# Substitutions in a minibinder against an alphaproteobacterial PAS fold protein

The target was a PAS fold domain-containing protein from Alphaproteobacteria.

Target sequence: MARFRAEIAPSSRPSLLIDPQPGLPIAEVNAPYEAVCGLDRKALIGQPLFLLFPDNPDDPIADGVSHLYASLKKAAESGRPHAMEVQRYDVRDGDGRFVERYWRPLNTPLTDGFGRVVFLLHQVDEVTDEVLGGKGAG

Starting binder sequence: MEIEKGTERVFDDLDVEVEFFIMEEGGEFQLYMMVIKDDKLKGIASKDISKDEAELVNNNVDEFIEKHKDELNKLIEEVLEKAEQ

Nothing was measured in a laboratory; every structure and outcome was a model's prediction.

## Step 1: I44R

Given I44R, the model expected much weaker binding, and the starting design was retained. Binder I44, on strand 4, had only grazed target F50, yet with arginine there the complex could not be placed reliably. A long, charged side chain probably suited this hydrophobic surface poorly.

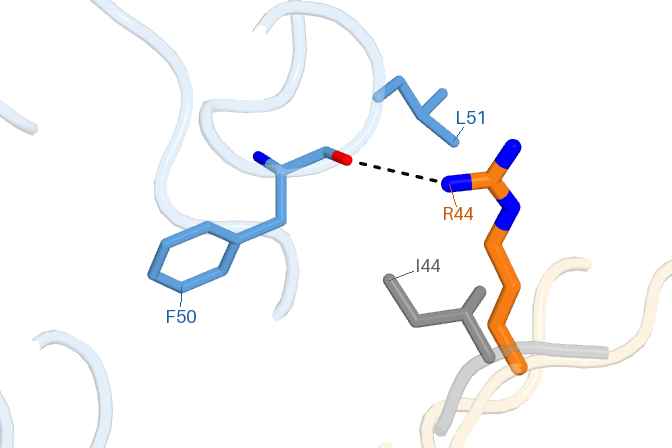
I44R, with the old side chain in gray, the new one in orange, and target F50 and L51 in blue. Dashes in these pictures mark polar contacts in a single prediction; the description keeps to bonds found in a majority of the models.

## Step 2: K40Y

According to the model, K40Y likely enhanced binding, and it was carried forward. The lysine on binder strand 4 had made no lasting contact, whereas tyrosine lay against target helix residues S66 and A70. Binder M34 also gained contact with target G23. Small side chains leave a helix surface accessible, and covering it with a flat ring plausibly explained the gain.

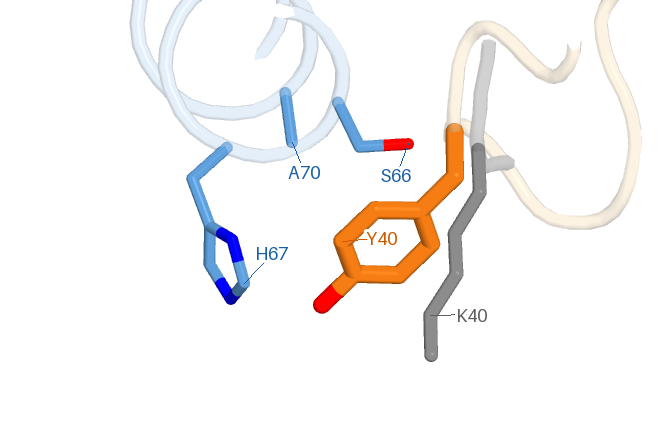
K40Y with target S66, H67 and A70.

## Step 3: E19L, F20N, Y32H and D39N

Together, these substitutions left predicted affinity about level with the best design so far and were not kept. On binder strand 2, L19 still met target P22 but lost glutamate's packing and hydrogen bond with target Y69, while position 20 stayed marginal. On strand 3, H32 preserved the contact with target L51. In a loop, N39 removed a negative charge near target E77 and hydrogen-bonded to target K73. Losses and gains may have cancelled.

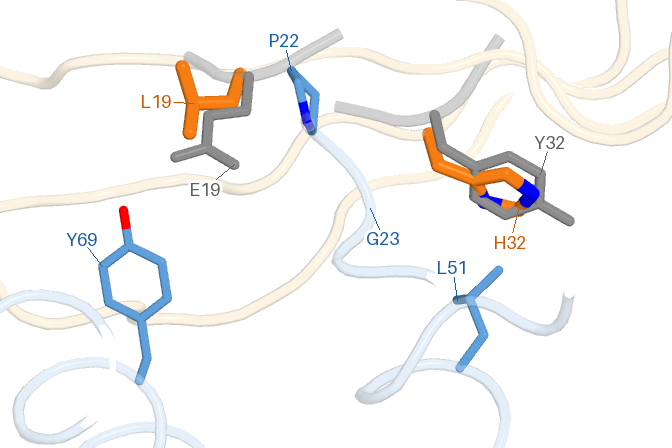
E19L and Y32H with target P22, G23, L51 and Y69.

## Step 4: F21T

With F21T, binding was expected to fall sharply, and the substitution was dropped. Binder F21, on strand 2, had rested against target P22, G23, P48 and L51; threonine only brushed the first three. Binder Y40 also lost target A70, and new contacts from binder M1, I3 and E19 did not compensate. This patch appeared to need a large nonpolar side chain.

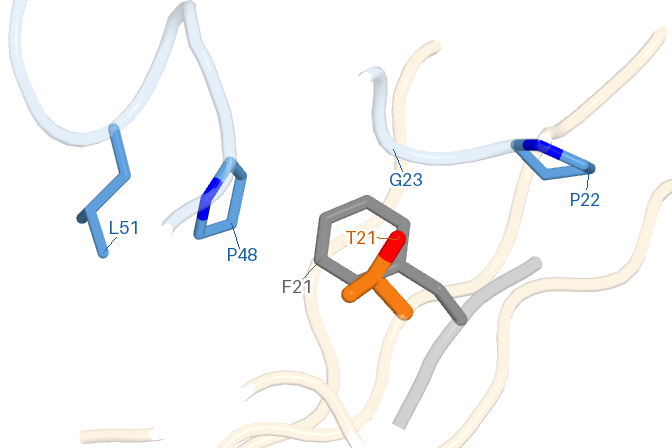
F21T with target P22, G23, P48 and L51.

## Step 5: V61L

The model suggested that V61L had essentially no effect on binding, and it was not adopted. Neither side chain at this position on binder helix 2 engaged the target consistently.

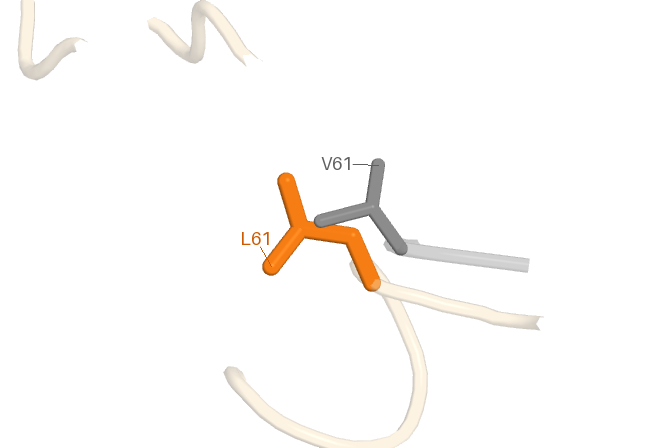
V61L, with no target residue near enough to draw.

## Step 6: I3N

I3N left predicted affinity much as it was and was set aside. Binder loop residue I3 had lain against target P25 and P48, whereas asparagine merely skimmed target Q21. The isoleucine contacts therefore seemed to contribute little.

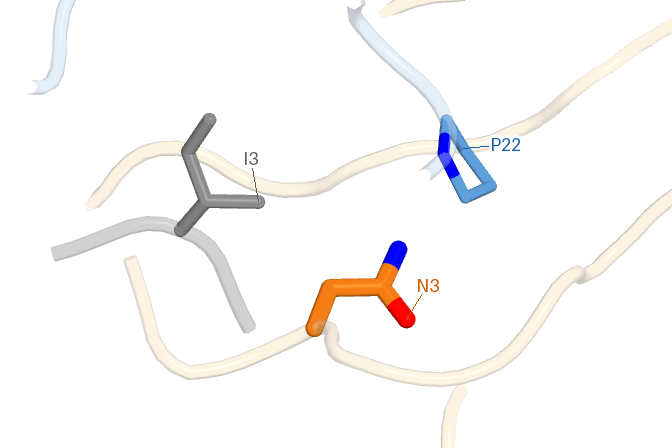
I3N with target P22, the old binder overlaid on the new pose.

## Step 7: I3Y

Given I3Y, the model expected improved binding, and this variant became the best design so far. Tyrosine retained the loop's contacts with target P25 and P48 and added a hydrogen bond to the backbone of target P22. Hydrogen bonds also appeared between the binder M1 backbone and target Q47, and between binder E19 and the target G23 backbone. Pairing a ring that could cover prolines with a hydrogen-bonding group may have secured this edge of the interface.

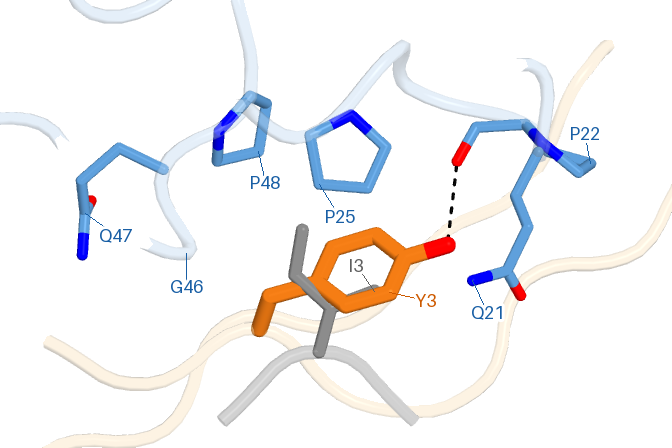
I3Y with target Q21, P22, P25, G46, Q47 and P48.

## Step 8: Y32R, M34R, D39E and Y40L

By the model's account, this set likely diminished binding greatly, and it was discarded. No dependable binding arrangement emerged. On binder strand 3, Y32 had contacted target L51, and M34 target G23 and Y69, so the arginines put charge at largely nonpolar contacts. Y40L removed the ring covering target S66 and A70, while D39E kept the negative charge that had been near target E77. The loss could not be assigned to any one substitution.

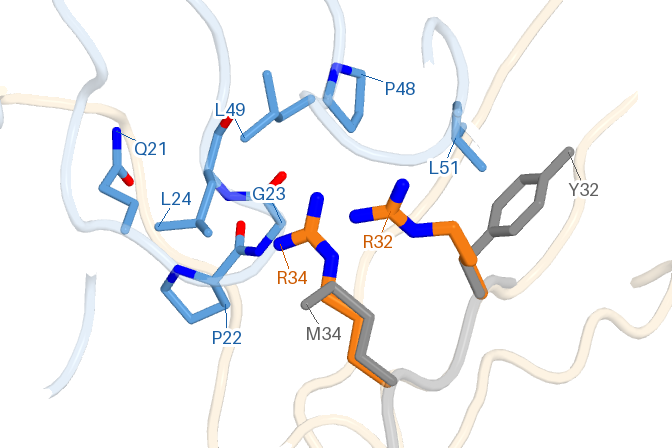
M34R and Y32R overlaid on the earlier pose, with target residues including G23, P48 and L51.

## Step 9: T7Q

For T7Q, computed affinity stayed about the same, and threonine was retained. Both residues, on binder strand 1, made only glancing contact with target P22, consistent with a peripheral role.

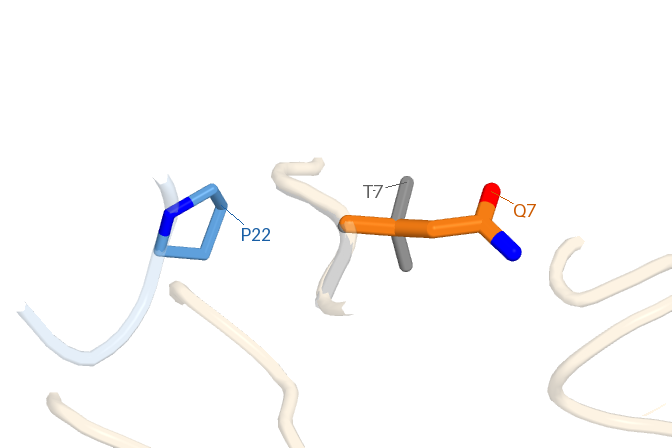
T7Q with target P22.

## Step 10: E4V

With E4V, the model expected essentially unaltered binding, and the substitution was not kept. This binder loop position had no persistent target contact in either form. A backbone hydrogen bond from binder L41 to target S66 disappeared without evident cost.

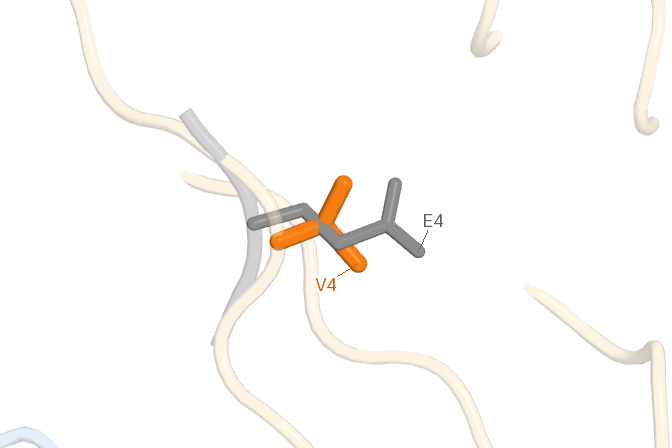
E4V, with no target residue near enough to draw.

## Step 11: L41R

The model indicated that L41R likely weakened binding severely, and leucine stayed. On binder strand 4, L41 had nestled against target F50, V65 and Y69, with its backbone hydrogen-bonded to target S66. The arginine variant could not be positioned with confidence, probably because burying a charge in this hydrophobic cluster was costly.

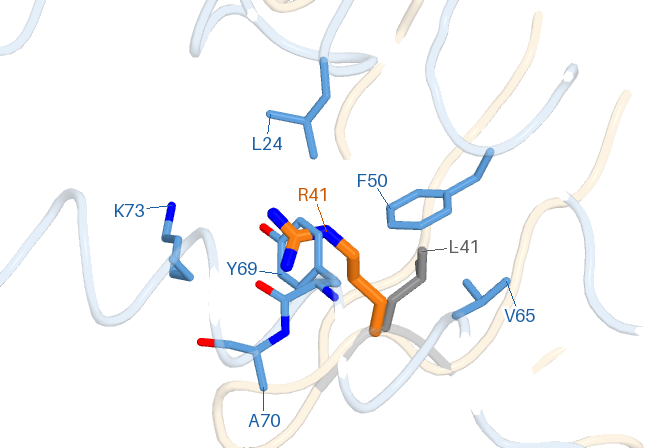
L41R overlaid on the earlier pose, with target residues including F50, V65 and Y69.

## Step 12: E19V

E19V greatly weakened predicted affinity and was rejected. Valine on binder strand 2 still touched target P22 but lost glutamate's hydrogen bonds to target Y69 and the target G23 backbone. Those bonds plausibly mattered here, although nonpolar leucine had been tolerated in step 3. That earlier variant had a different background and accompanying substitutions, which may have masked a cost.

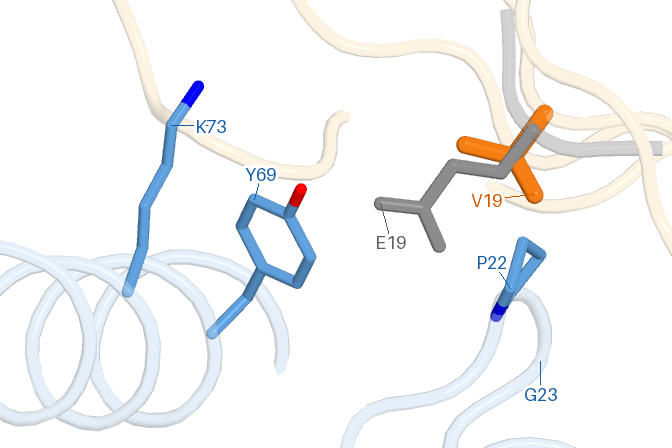
E19V with target P22, G23, Y69 and K73.

## Step 13: Y3F, E19Q, Y40W and L41A

Given these substitutions, the model expected binding similar to that of the best design so far, which was retained. Binder F3 lost tyrosine's contacts, and Q19 kept the hydrogen bond to target G23 but not to Y69. On strand 4, the larger W40 additionally reached target H67, while A41 gave up target F50 and V65 but kept Y69 and S66.

Other contacts shifted too: binder F21 exchanged target L51 for P25, and binder G6 gained a backbone hydrogen bond as M1 lost one. The new contacts may have offset the losses, but no individual effect was isolated.

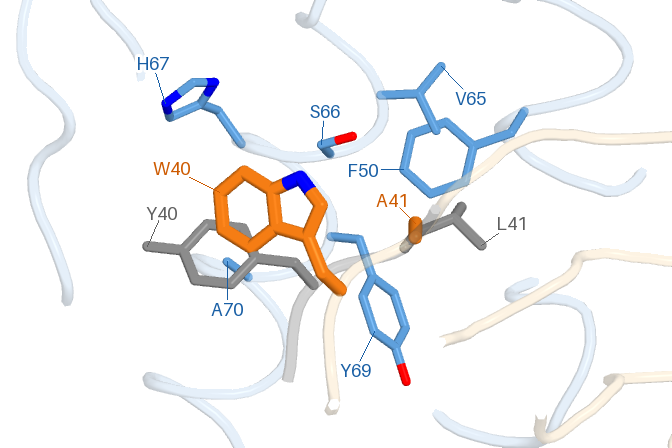
L41A and Y40W with target F50, V65, S66, H67, Y69 and A70.

## Step 14: Y32H

According to the model, Y32H likely made little difference to binding, and it was not adopted. Histidine on binder strand 3 met target L51 as tyrosine had, suggesting that a smaller ring sufficed. The backbone hydrogen bond from binder L41 to target S66 again seemed dispensable.

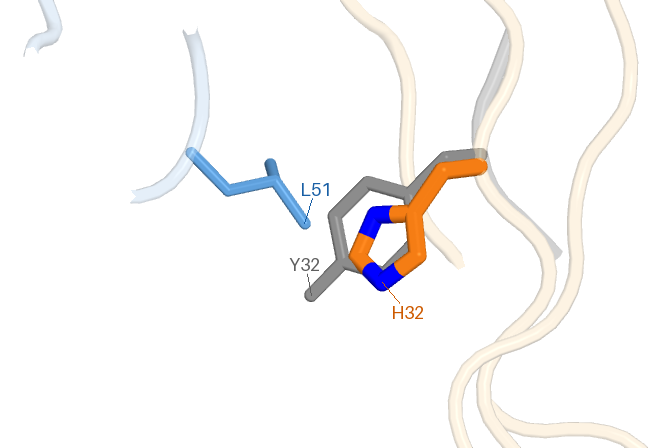
Y32H with target L51.

## Step 15: Y3T, M23I, Y32L and L41S

This combination lowered predicted affinity steeply and was dropped. The model found no reliable placement for the binder. Previously, binder Y3 had engaged target P22, P25 and P48; M23 and Y32 had shared target L51; and L41 had met target F50, V65 and Y69. Small polar residues at positions 3 and 41 may have removed too much packing, though the other substitutions could also have contributed.

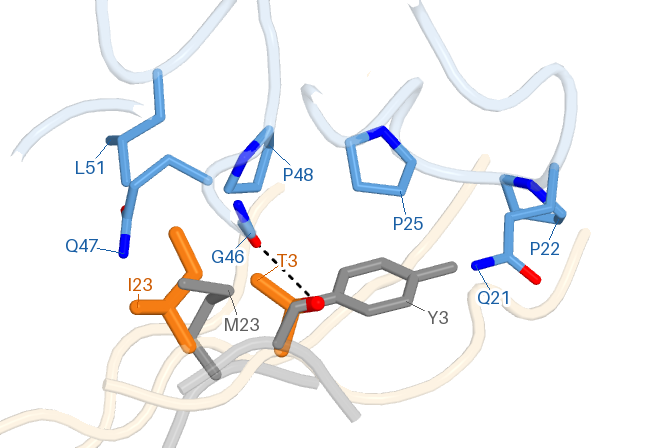
Y3T and M23I with target residues including P22, P25, P48 and L51.

## Step 16: K5A, E8T, Q30K and D39G

With this set, the model expected stronger binding, and all four substitutions were carried forward. Binder positions 5 (loop) and 30 (strand 3) made no sustained target contact, and position 8 (strand 1) still only brushed target P22. D39G removed a loop carboxylate near target E77, leaving glycine in light contact with target Y69 and A70. Relief of charge repulsion was a possible explanation, but D39G was never tested alone, and the set containing D39N had brought no net gain.

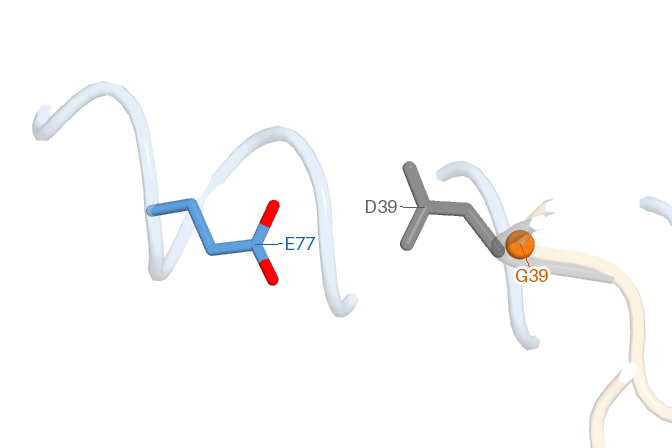
D39G with target E77.

## Step 17: M1G

The model suggested that M1G left binding about unchanged, and methionine was retained. The binder's first residue hydrogen-bonded to target Q47 through its backbone, which glycine could also do. Binder F21 lost target P22, and binder Y40 lost target S66, without apparent penalty.

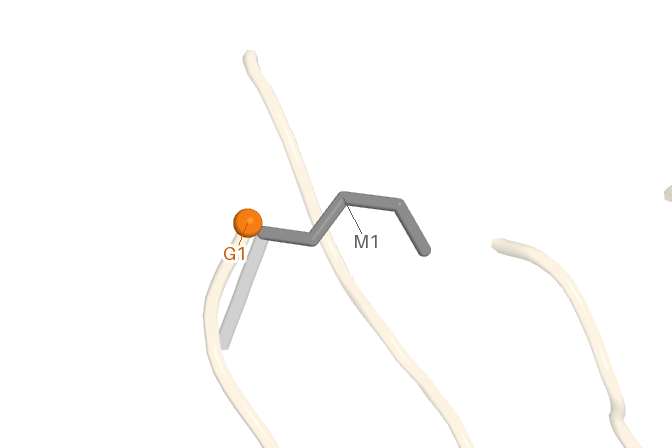
M1G, with no target residue near enough to draw.

## Step 18: H68N

H68N left computed affinity roughly where it was and was not kept. Neither residue on binder helix 2 made stable contact with the target, and the lapse of binder F21's contact with target P22 again had no evident effect.

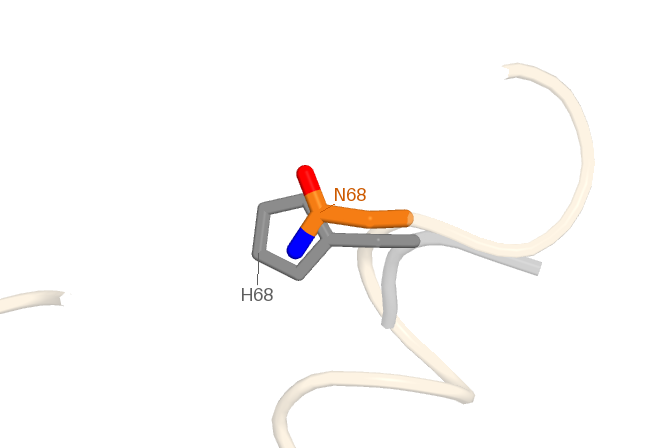
H68N, with no target residue near enough to draw.

## Step 19: M1K, Y3E, F21Q and M23L

Given these substitutions, the model expected far weaker binding, and they were discarded. Binder K1 lost the hydrogen bond to target Q47, and E3 replaced tyrosine's contacts with a negative charge near target D19. On strand 2, glutamine at position 21 only skimmed the surface, although L23 kept target P48. Binder E19 and Y40 also lost packing against the target helix. The result agreed with F21T, but charge repulsion and the other losses could have shared responsibility.

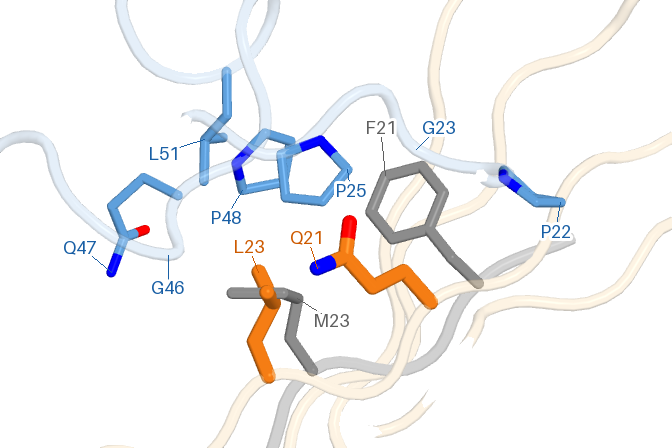
F21Q and M23L with target residues including P22, G23, P48 and L51.

## Final design: I3Y, K5A, E8T, Q30K, D39G and K40Y

The best design overall came from step 16 and included the substitutions from steps 2 and 7. It was predicted to bind far better than the starting design, with a confidently modelled interface.

Final binder sequence: MEYEAGTTRVFDDLDVEVEFFIMEEGGEFKLYMMVIKDGYLKGIASKDISKDEAELVNNNVDEFIEKHKDELNKLIEEVLEKAEQ

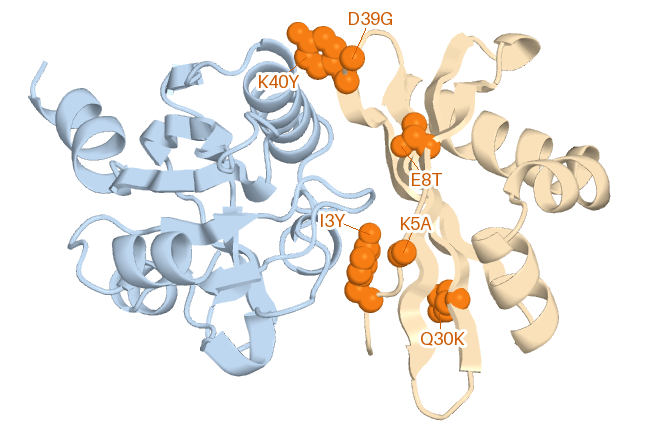
The final complex, with the target in pale blue, the binder in pale orange and the substituted side chains as orange spheres.

## What the predictions favored

The predictions favored a largely hydrophobic sheet face on the binder. It placed a large aromatic residue, F21, against target P22, G23, P48 and L51, and nonpolar L41 and I44 at the patch around target F50. Binder M23, Y32, M34 and I36 extended the packing across target P48, L51 and Y69, with histidine an acceptable alternative at position 32.

Around that face, tyrosines were favored at binder position 3, against the target's proline-rich loop, and position 40, over target S66 and A70. A hydrogen-bonding residue was the safer choice at position 19, where the final glutamate engaged target G23 and Y69 and formed a salt bridge with target K73. An uncharged residue at binder position 39 was possibly helpful.

The clearest things to avoid were arginine at binder position 41 or 44, a small polar residue at 21, and valine at 19. Arginines at 32 and 34 and an acidic residue at 3 were also suspect, though they were tested only in combinations.